The target was a helix-hairpin-helix domain-containing protein from Usitatibacter palustris.

Target sequence: MDETPKELFMRTLKVEPSIAGELEAAGFTCLDEVAYVPQDELLEVANVPEAQLLELRRMARIYLLSAESGDSSGMPDV

Starting nanobody (numbered sequentially along the chain): DVQLQESGGGLVQAGGSLRLSCAASGSILSLKVIGWWRQAPGKEREFVARIINNGGTRLADSVKGRFTISIDSAENTLALQMNRLKPEDTAVYYCFAYDGSDYWGQGTQVTVSS

The predicted pose of the binder on its target:
């Protein structure tokens, strides 16, 4: 019925089930948390390299700001 | 540089209401994101509500139907109306803004007693 955090992350961040699962297991429930929690909280996610976590944050920020336009610019501006 | 200052926190009984305000030093309407987060002792900071620059709003599932987020453009403030408060809403509430950089306020304590 409702989309789980894992399903949300797979759909929006286009990540593998294993990475989405690690985000969910760490307690992330929505893109806003991936995008904007303090960095030390983001980087505590187990089994995901820090560089990949920062890339996921960048993607989440882009997604949240572009969703209303219907077109994604793909700008890597964080 | 954006400076954020929260106000309106306090002690309230369960079932009660509080209204939080966040004053911003620059135009709130020029921000990409502005919103509210909260942190209970010993827990990670969690999302509560936010508004993006097109006016779109999002609230966390745990507060939907009880909290309302709004901007007062004349006063250049962000507000969080909190109704039907529960003890689990007890936390420090932080104002957050994003314009390409992240900005956090210092927080205001909300305590809900049973």
């Amino acid at each position: 019925m409702d989309e789980t955090p894992k399903e949300l992350f797979m759909r929006t961040l286009k990540v593998e089930p294993s990475i989405a699962g690690e985000l969910e297991a760490a307690g992330f429930t929505c893109l806003d948390e991936v995008a904007y929690v303090p960095q030390d909280e983001l980087l505590e996610v187990a089994n995901v390299p820090e560089a990949q976590l920062l890339e996921l944050r960048r993607m989440a920020r882009i997604y949240l700001l572009s969703a209303e336009s219907g077109d994604s610019s793909g700008m890597p501006d964080v | 540089d954006v400076q954020l200052q929260e106000s309106g926190g306090g002690l309230v009984q369960a079932g009660g209401s509080l209204r939080l305000s966040c004053a911003a030093s620059g135009s709130i309407l020029s921000l990409k994101v502005i919103g509210w987060w909260r942190q209970a002792p010993g827990k990670e900071r969690e999302f509560v509500a936010r508004i993006i620059n097109n006016g779109g709003t999002r609230l966390a599932d745990s507060v939907k139907g009880r909290f309302t987020i709004s901007i007062d453009s004349a006063e250049n403030t962000l507000a969080l109306q909190m109704n039907r408060l529960k003890p689990e809403d007890t936390a420090v509430y932080y104002c957050f803004a994003y314009d390409g950089s992240d900005y956090w306020g210092q927080g205001t304590q909300v305590t809900v007693s049973s």

All structures and outcomes here were computed predictions, and none came from a laboratory measurement.

## R50Y+F96Y

In the starting binder, R50 in CDR2 formed a salt bridge with target D32, and F96 in CDR3 packed against target Y36. The R50Y+F96Y mutant's predicted affinity for the target decreased. No reliable binding pose emerged, and the starting design remained the parent. Tyrosine could not supply the charge that paired with D32, though the added hydroxyl at 96 may also have mattered.

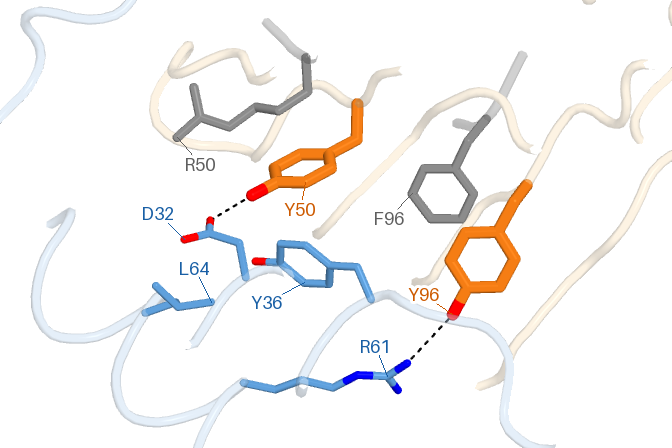
R50Y+F96Y beside target D32, Y36, R61 and L64, with old side chains gray, new ones orange and target residues blue. The close-ups each come from a single predicted structure, whose polar contacts are dashed; only those that persist from model to model count as bonds in the text.

## G56R

G56 in CDR2 had no consistent contact with the target. With G56R, predicted affinity was similar to the parent's, and the replacement was not kept. The binder shifted, and R56 hydrogen-bonded to the backbone of target A67 and G70. Binder T57 and K64 reached target D71, and binder I71 met target V78, but these extra contacts brought no net benefit.

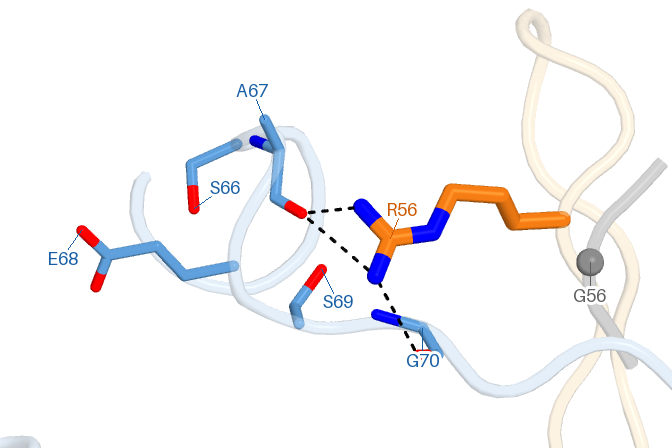
G56R with target residues S66 through G70.

## I52N+S101G

I52 in CDR2 grazed target L64, while S101 in CDR3 made no lasting contact. In the I52N+S101G mutant, predicted binding was enhanced, and it became the parent. N52 lay lightly against target L64, L65 and E68, G101 made no stable contact, and binder K32 eased away from target L65. A polar amide may have suited the neighborhood of E68, or glycine may have relaxed CDR3; the two effects were not separated.

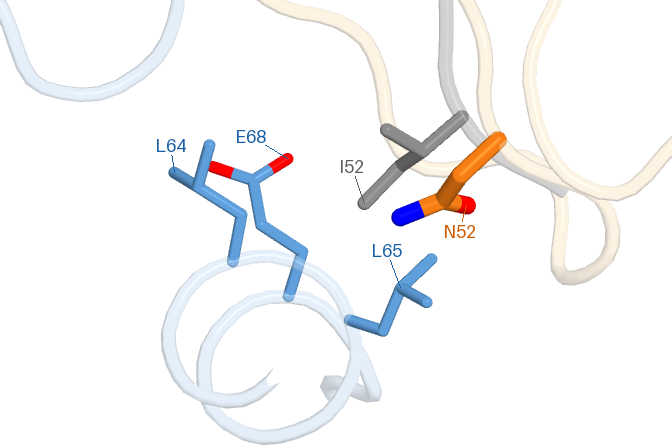
I52N near target L64, L65 and E68.

## R50Y+T57I

In this parent, R50 formed salt bridges with both D32 and E68 of the target, while T57 in CDR2 had no regular partner. As a result of R50Y+T57I, predicted affinity was reduced, and the parent stayed. In a shifted pose, Y50 hydrogen-bonded to D32 and packed against target Y36, and I57 brushed target G70. Binder N54 gained contact with E68, but framework F47 lost its packing and backbone hydrogen bond with target E33. A neutral hydrogen bond was probably a poor substitute for charge pairing.

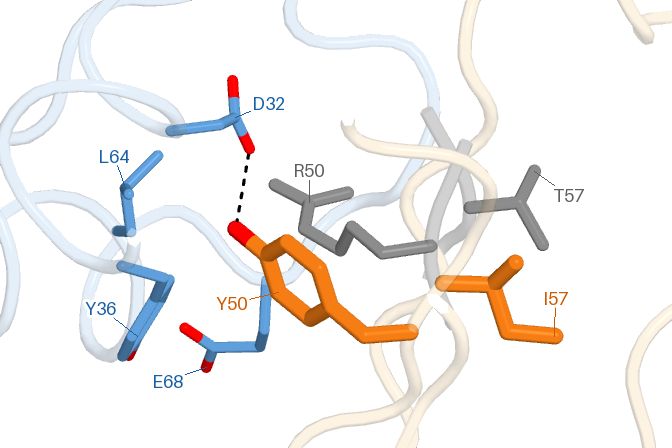
R50Y+T57I with target D32, Y36, L64 and E68.

## K32D

Binder K32 in CDR1 only skimmed target L65. Bearing K32D, the binder was predicted to hold the target with about unchanged strength, and the parent was retained. The aspartate skimmed L65 just as the lysine had. Tolerance of a full charge reversal suggested that this position contributed little.

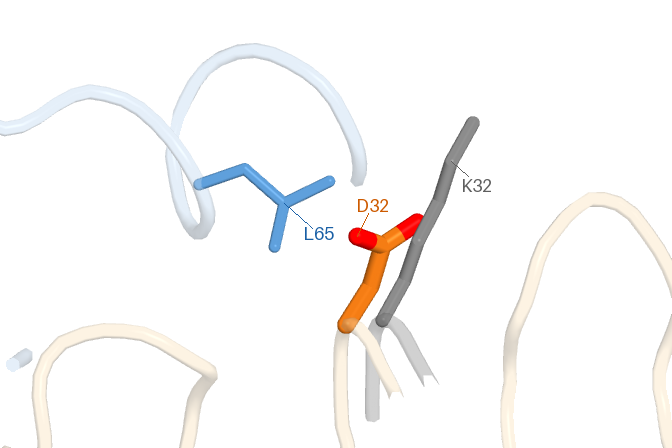
Binder K32D next to target L65.

## R50Y+Y98R

R50 paired with target D32 and E68, and Y98 in CDR3 rested against target Y36 and R61. The model indicated that R50Y+Y98R greatly weakened the interface, and neither replacement was kept. The mutant had no dependable pose. It gave up the positive charge beside the target's acids and put one near target R61 in place of an aromatic ring; either could have been costly.

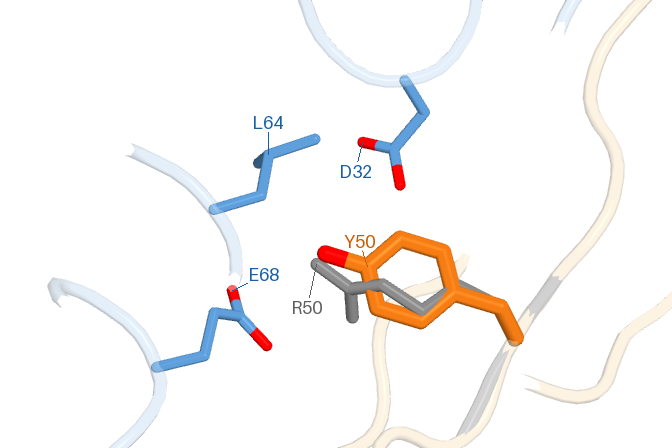
R50Y overlaid on the parent's pose, with target D32, L64 and E68.

## V33I+R58H

V33 in CDR1 packed against target Y36, and R58 in CDR2 formed a salt bridge with target D32. The V33I+R58H mutant's predicted affinity increased, making it the new parent. The longer I33 reached target L65 as well as Y36, while H58 packed against target E68 and hydrogen-bonded to it. Fuller hydrophobic packing and the new polar contact were both plausible contributors. The R58 salt bridge appeared dispensable with R50 still pairing with D32.

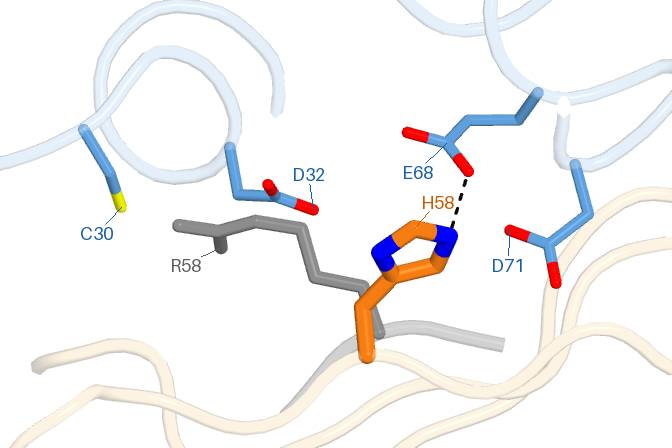
R58H with target C30, D32, E68 and D71.

## R50K+F96M

R50 now packed against target D32 and formed a salt bridge with it, and F96 lay against target Y36. For R50K+F96M, predicted affinity was lower than the parent's, so the pair was dropped. K50 kept the salt bridge, M96 still met Y36, and binder W104 added packing against target V37, so the contacts alone did not explain the decline. Arginine's broad guanidinium group or phenylalanine's flat ring may have fitted more closely.

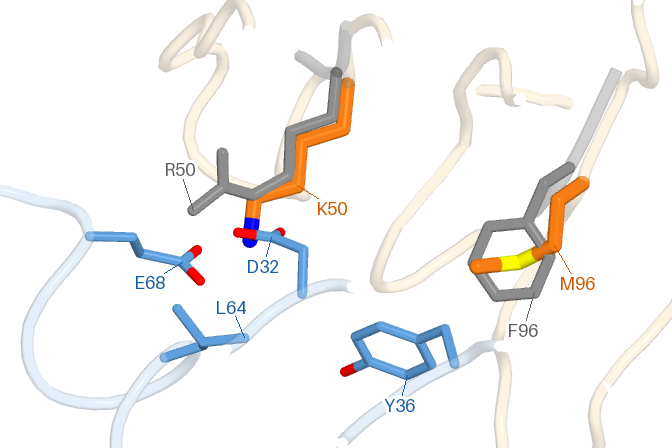
R50K+F96M with target D32, Y36, L64 and E68.

## R50V+N54Y

Besides the R50 salt bridge to target D32, this mutant involved N54 in CDR2, which hydrogen-bonded to the backbone of target E68. With R50V+N54Y, predicted binding was sharply diminished, and the parent stood. The model found no convincing pose. Valine had neither the reach nor the charge to pair with D32, and a bulky tyrosine may have been unable to reproduce the asparagine's bond.

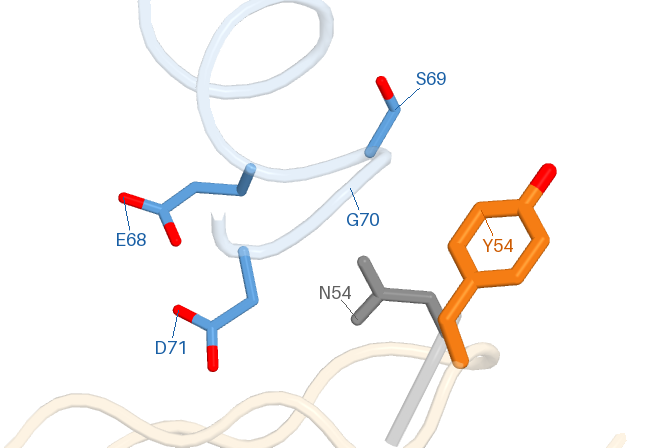
N54Y overlaid on the parent's pose, with target E68, S69, G70 and D71.

## G56R in the later parent

G56 still lacked a consistent partner in the parent carrying V33I, I52N, R58H and S101G. As a result of G56R, much of the predicted affinity was lost, and glycine stayed. The pose moved, R56 found no stable contact, and binder E44 no longer packed against target E41. The same replacement had been neutral in the starting design, so the intervening changes had apparently made arginine harder to accommodate.

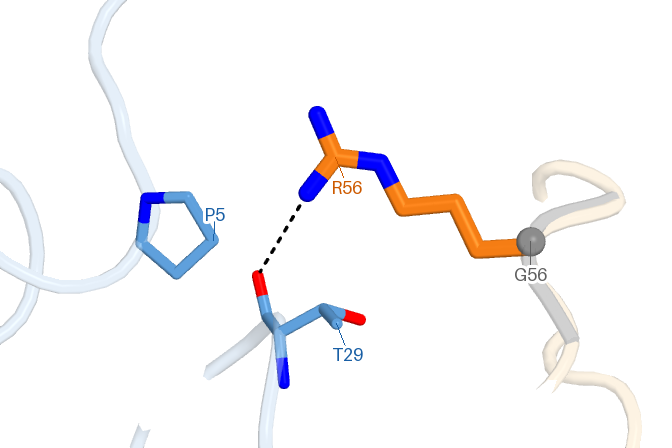
G56R with target P5 and T29, the parent laid onto the mutant's pose.

## G56T

The same non-contacting G56 was next replaced with threonine. Bearing G56T, the binder was predicted to bind more strongly, and it took over as the parent. T56 made only a glancing contact with target E68, which hardly explained the gain. A small, branched side chain may have steadied CDR2 without displacing the binder as arginine had.

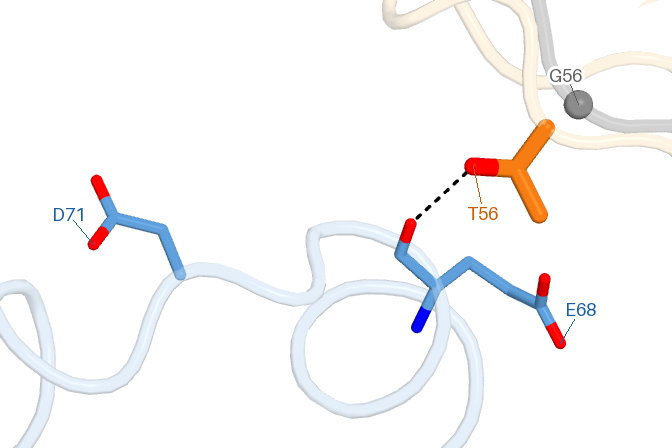
G56T near target E68 and D71.

## T56R+D99S

T56 lightly touched target E68, and D99 in CDR3 had no persistent contact. According to the model, T56R+D99S severely weakened the interface, and the parent was unchanged. Neither new side chain engaged the target, the pose shifted, and binder E44 again lost its packing against target E41. The resemblance to the preceding G56R mutant pointed to R56, although D99S was not tested alone.

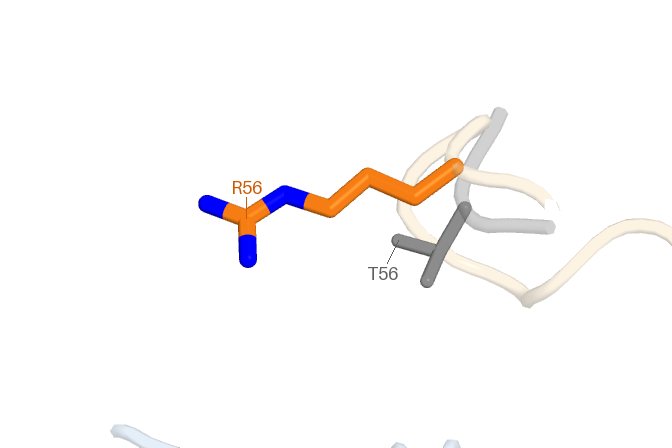
T56R with the parent laid onto the mutant's pose, where no target residue was near enough to draw.

## R50K+F96R

R50 supplied the salt bridge to target D32, and F96 the packing against target Y36. The R50K+F96R mutant's predicted affinity decreased steeply, and it was set aside. No trustworthy pose was obtained. Since K50 had kept its salt bridge alongside M96 in an earlier parent, the likelier culprit was the charge introduced at the hydrophobic position 96.

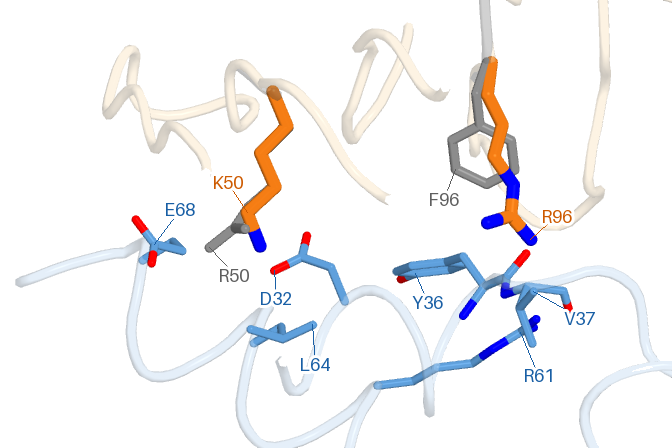
R50K+F96R overlaid on the parent's pose, with target D32, Y36, V37, R61, L64 and E68.

## F96W

F96, whose ring lay against target Y36, was replaced on its own. For F96W, predicted affinity was far lower than the parent's, and phenylalanine was retained. W96 still packed against Y36 and binder N52 gained a hydrogen bond to target E68, but binder I33 lost contact with target L65. The larger indole probably disturbed the neighboring packing, suggesting that an aromatic ring alone was not enough.

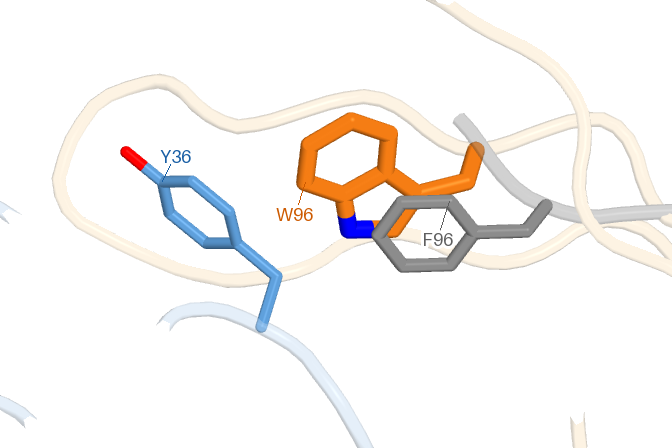
F96W against target Y36.

## R50K+Y98W

R50 paired with target D32, and Y98 packed against target Y36. In the R50K+Y98W mutant, predicted binding was greatly diminished, and the parent was kept. No credible pose remained to inspect. Tryptophan may have crowded the Y36 patch, but lysine at 50 had also appeared only in weaker mutants, so the cause stayed open.

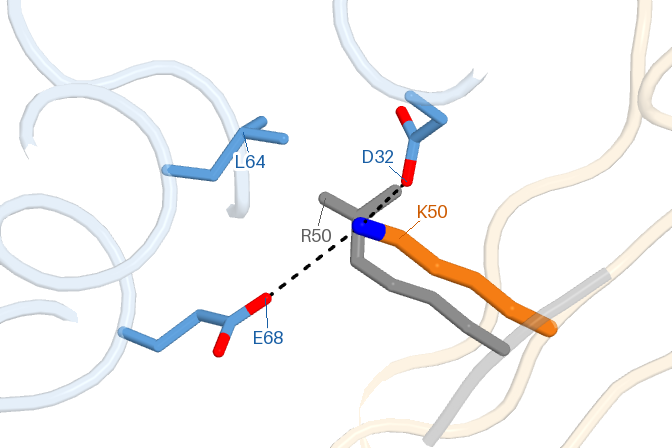
R50K with target D32, L64 and E68.

## T56Q+Y98R

T56 sat at the edge of target E68, and Y98 contacted target Y36. As a result of T56Q+Y98R, a large share of the predicted affinity was lost, and neither replacement was adopted. The model could not place the binder reliably. Losing aromatic packing at 98 was a plausible cause, consistent with R50Y+Y98R, though the longer side chain at 56 could also have contributed.

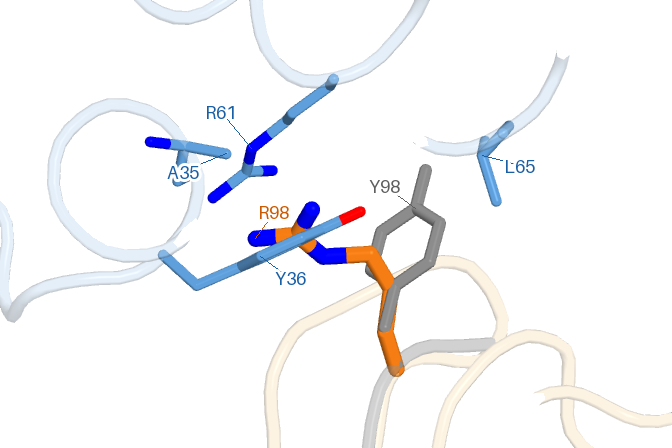
Y98R overlaid on the parent's pose, with target A35, Y36, R61 and L65.

## The final design and the target's preferences

The best design carried V33I+I52N+G56T+R58H+S101G. It was predicted to bind far better than the starting nanobody, with moderate confidence in the modelled interface.

Final sequence: DVQLQESGGGLVQAGGSLRLSCAASGSILSLKIIGWWRQAPGKEREFVARINNNGTTHLADSVKGRFTISIDSAENTLALQMNRLKPEDTAVYYCFAYDGGDYWGQGTQVTVSS

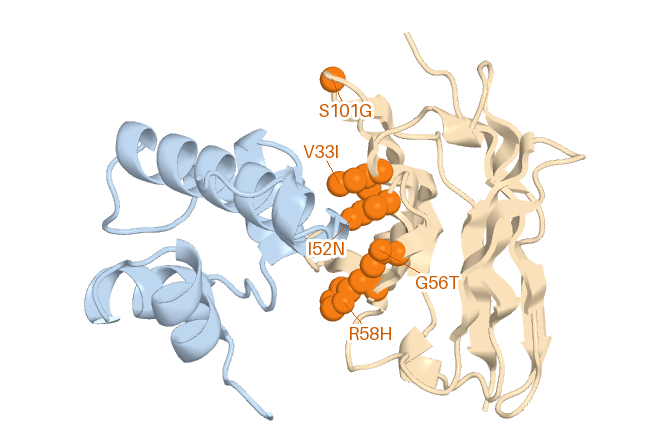
The final complex, with the target pale blue, the binder pale orange and side chains differing from the start as orange spheres.

The predictions favored hydrophobic packing around target Y36, supplied by binder I33, F96 and Y98, with I33 also reaching target L65. They favored arginine at 50 opposite target D32: every mutant replacing it fared worse, even with lysine, although each carried a second replacement. Near target E68 they favored modest polar side chains, with N52 packing against it and N54 bonding to its backbone. T56 and H58 accompanied gains but held no firm contact in the final model.

Framework residues supplied much of the remaining interface. Binder W37 and F47 covered target D32 and E33, binder R45 and W104 packed against target P38, and in CDR3, D102 paired with target R61. None was varied, nor was binder E44, which sat close to the like charges of target E41 and E44.

The clearest replacements to avoid were tryptophan at 96 and, in the later parents, arginine at 56, each predicted to be damaging on its own. Paired replacements also argued, less directly, against giving up R50, N54, F96 or Y98, and especially against placing a positive charge in the aromatic patch around target Y36.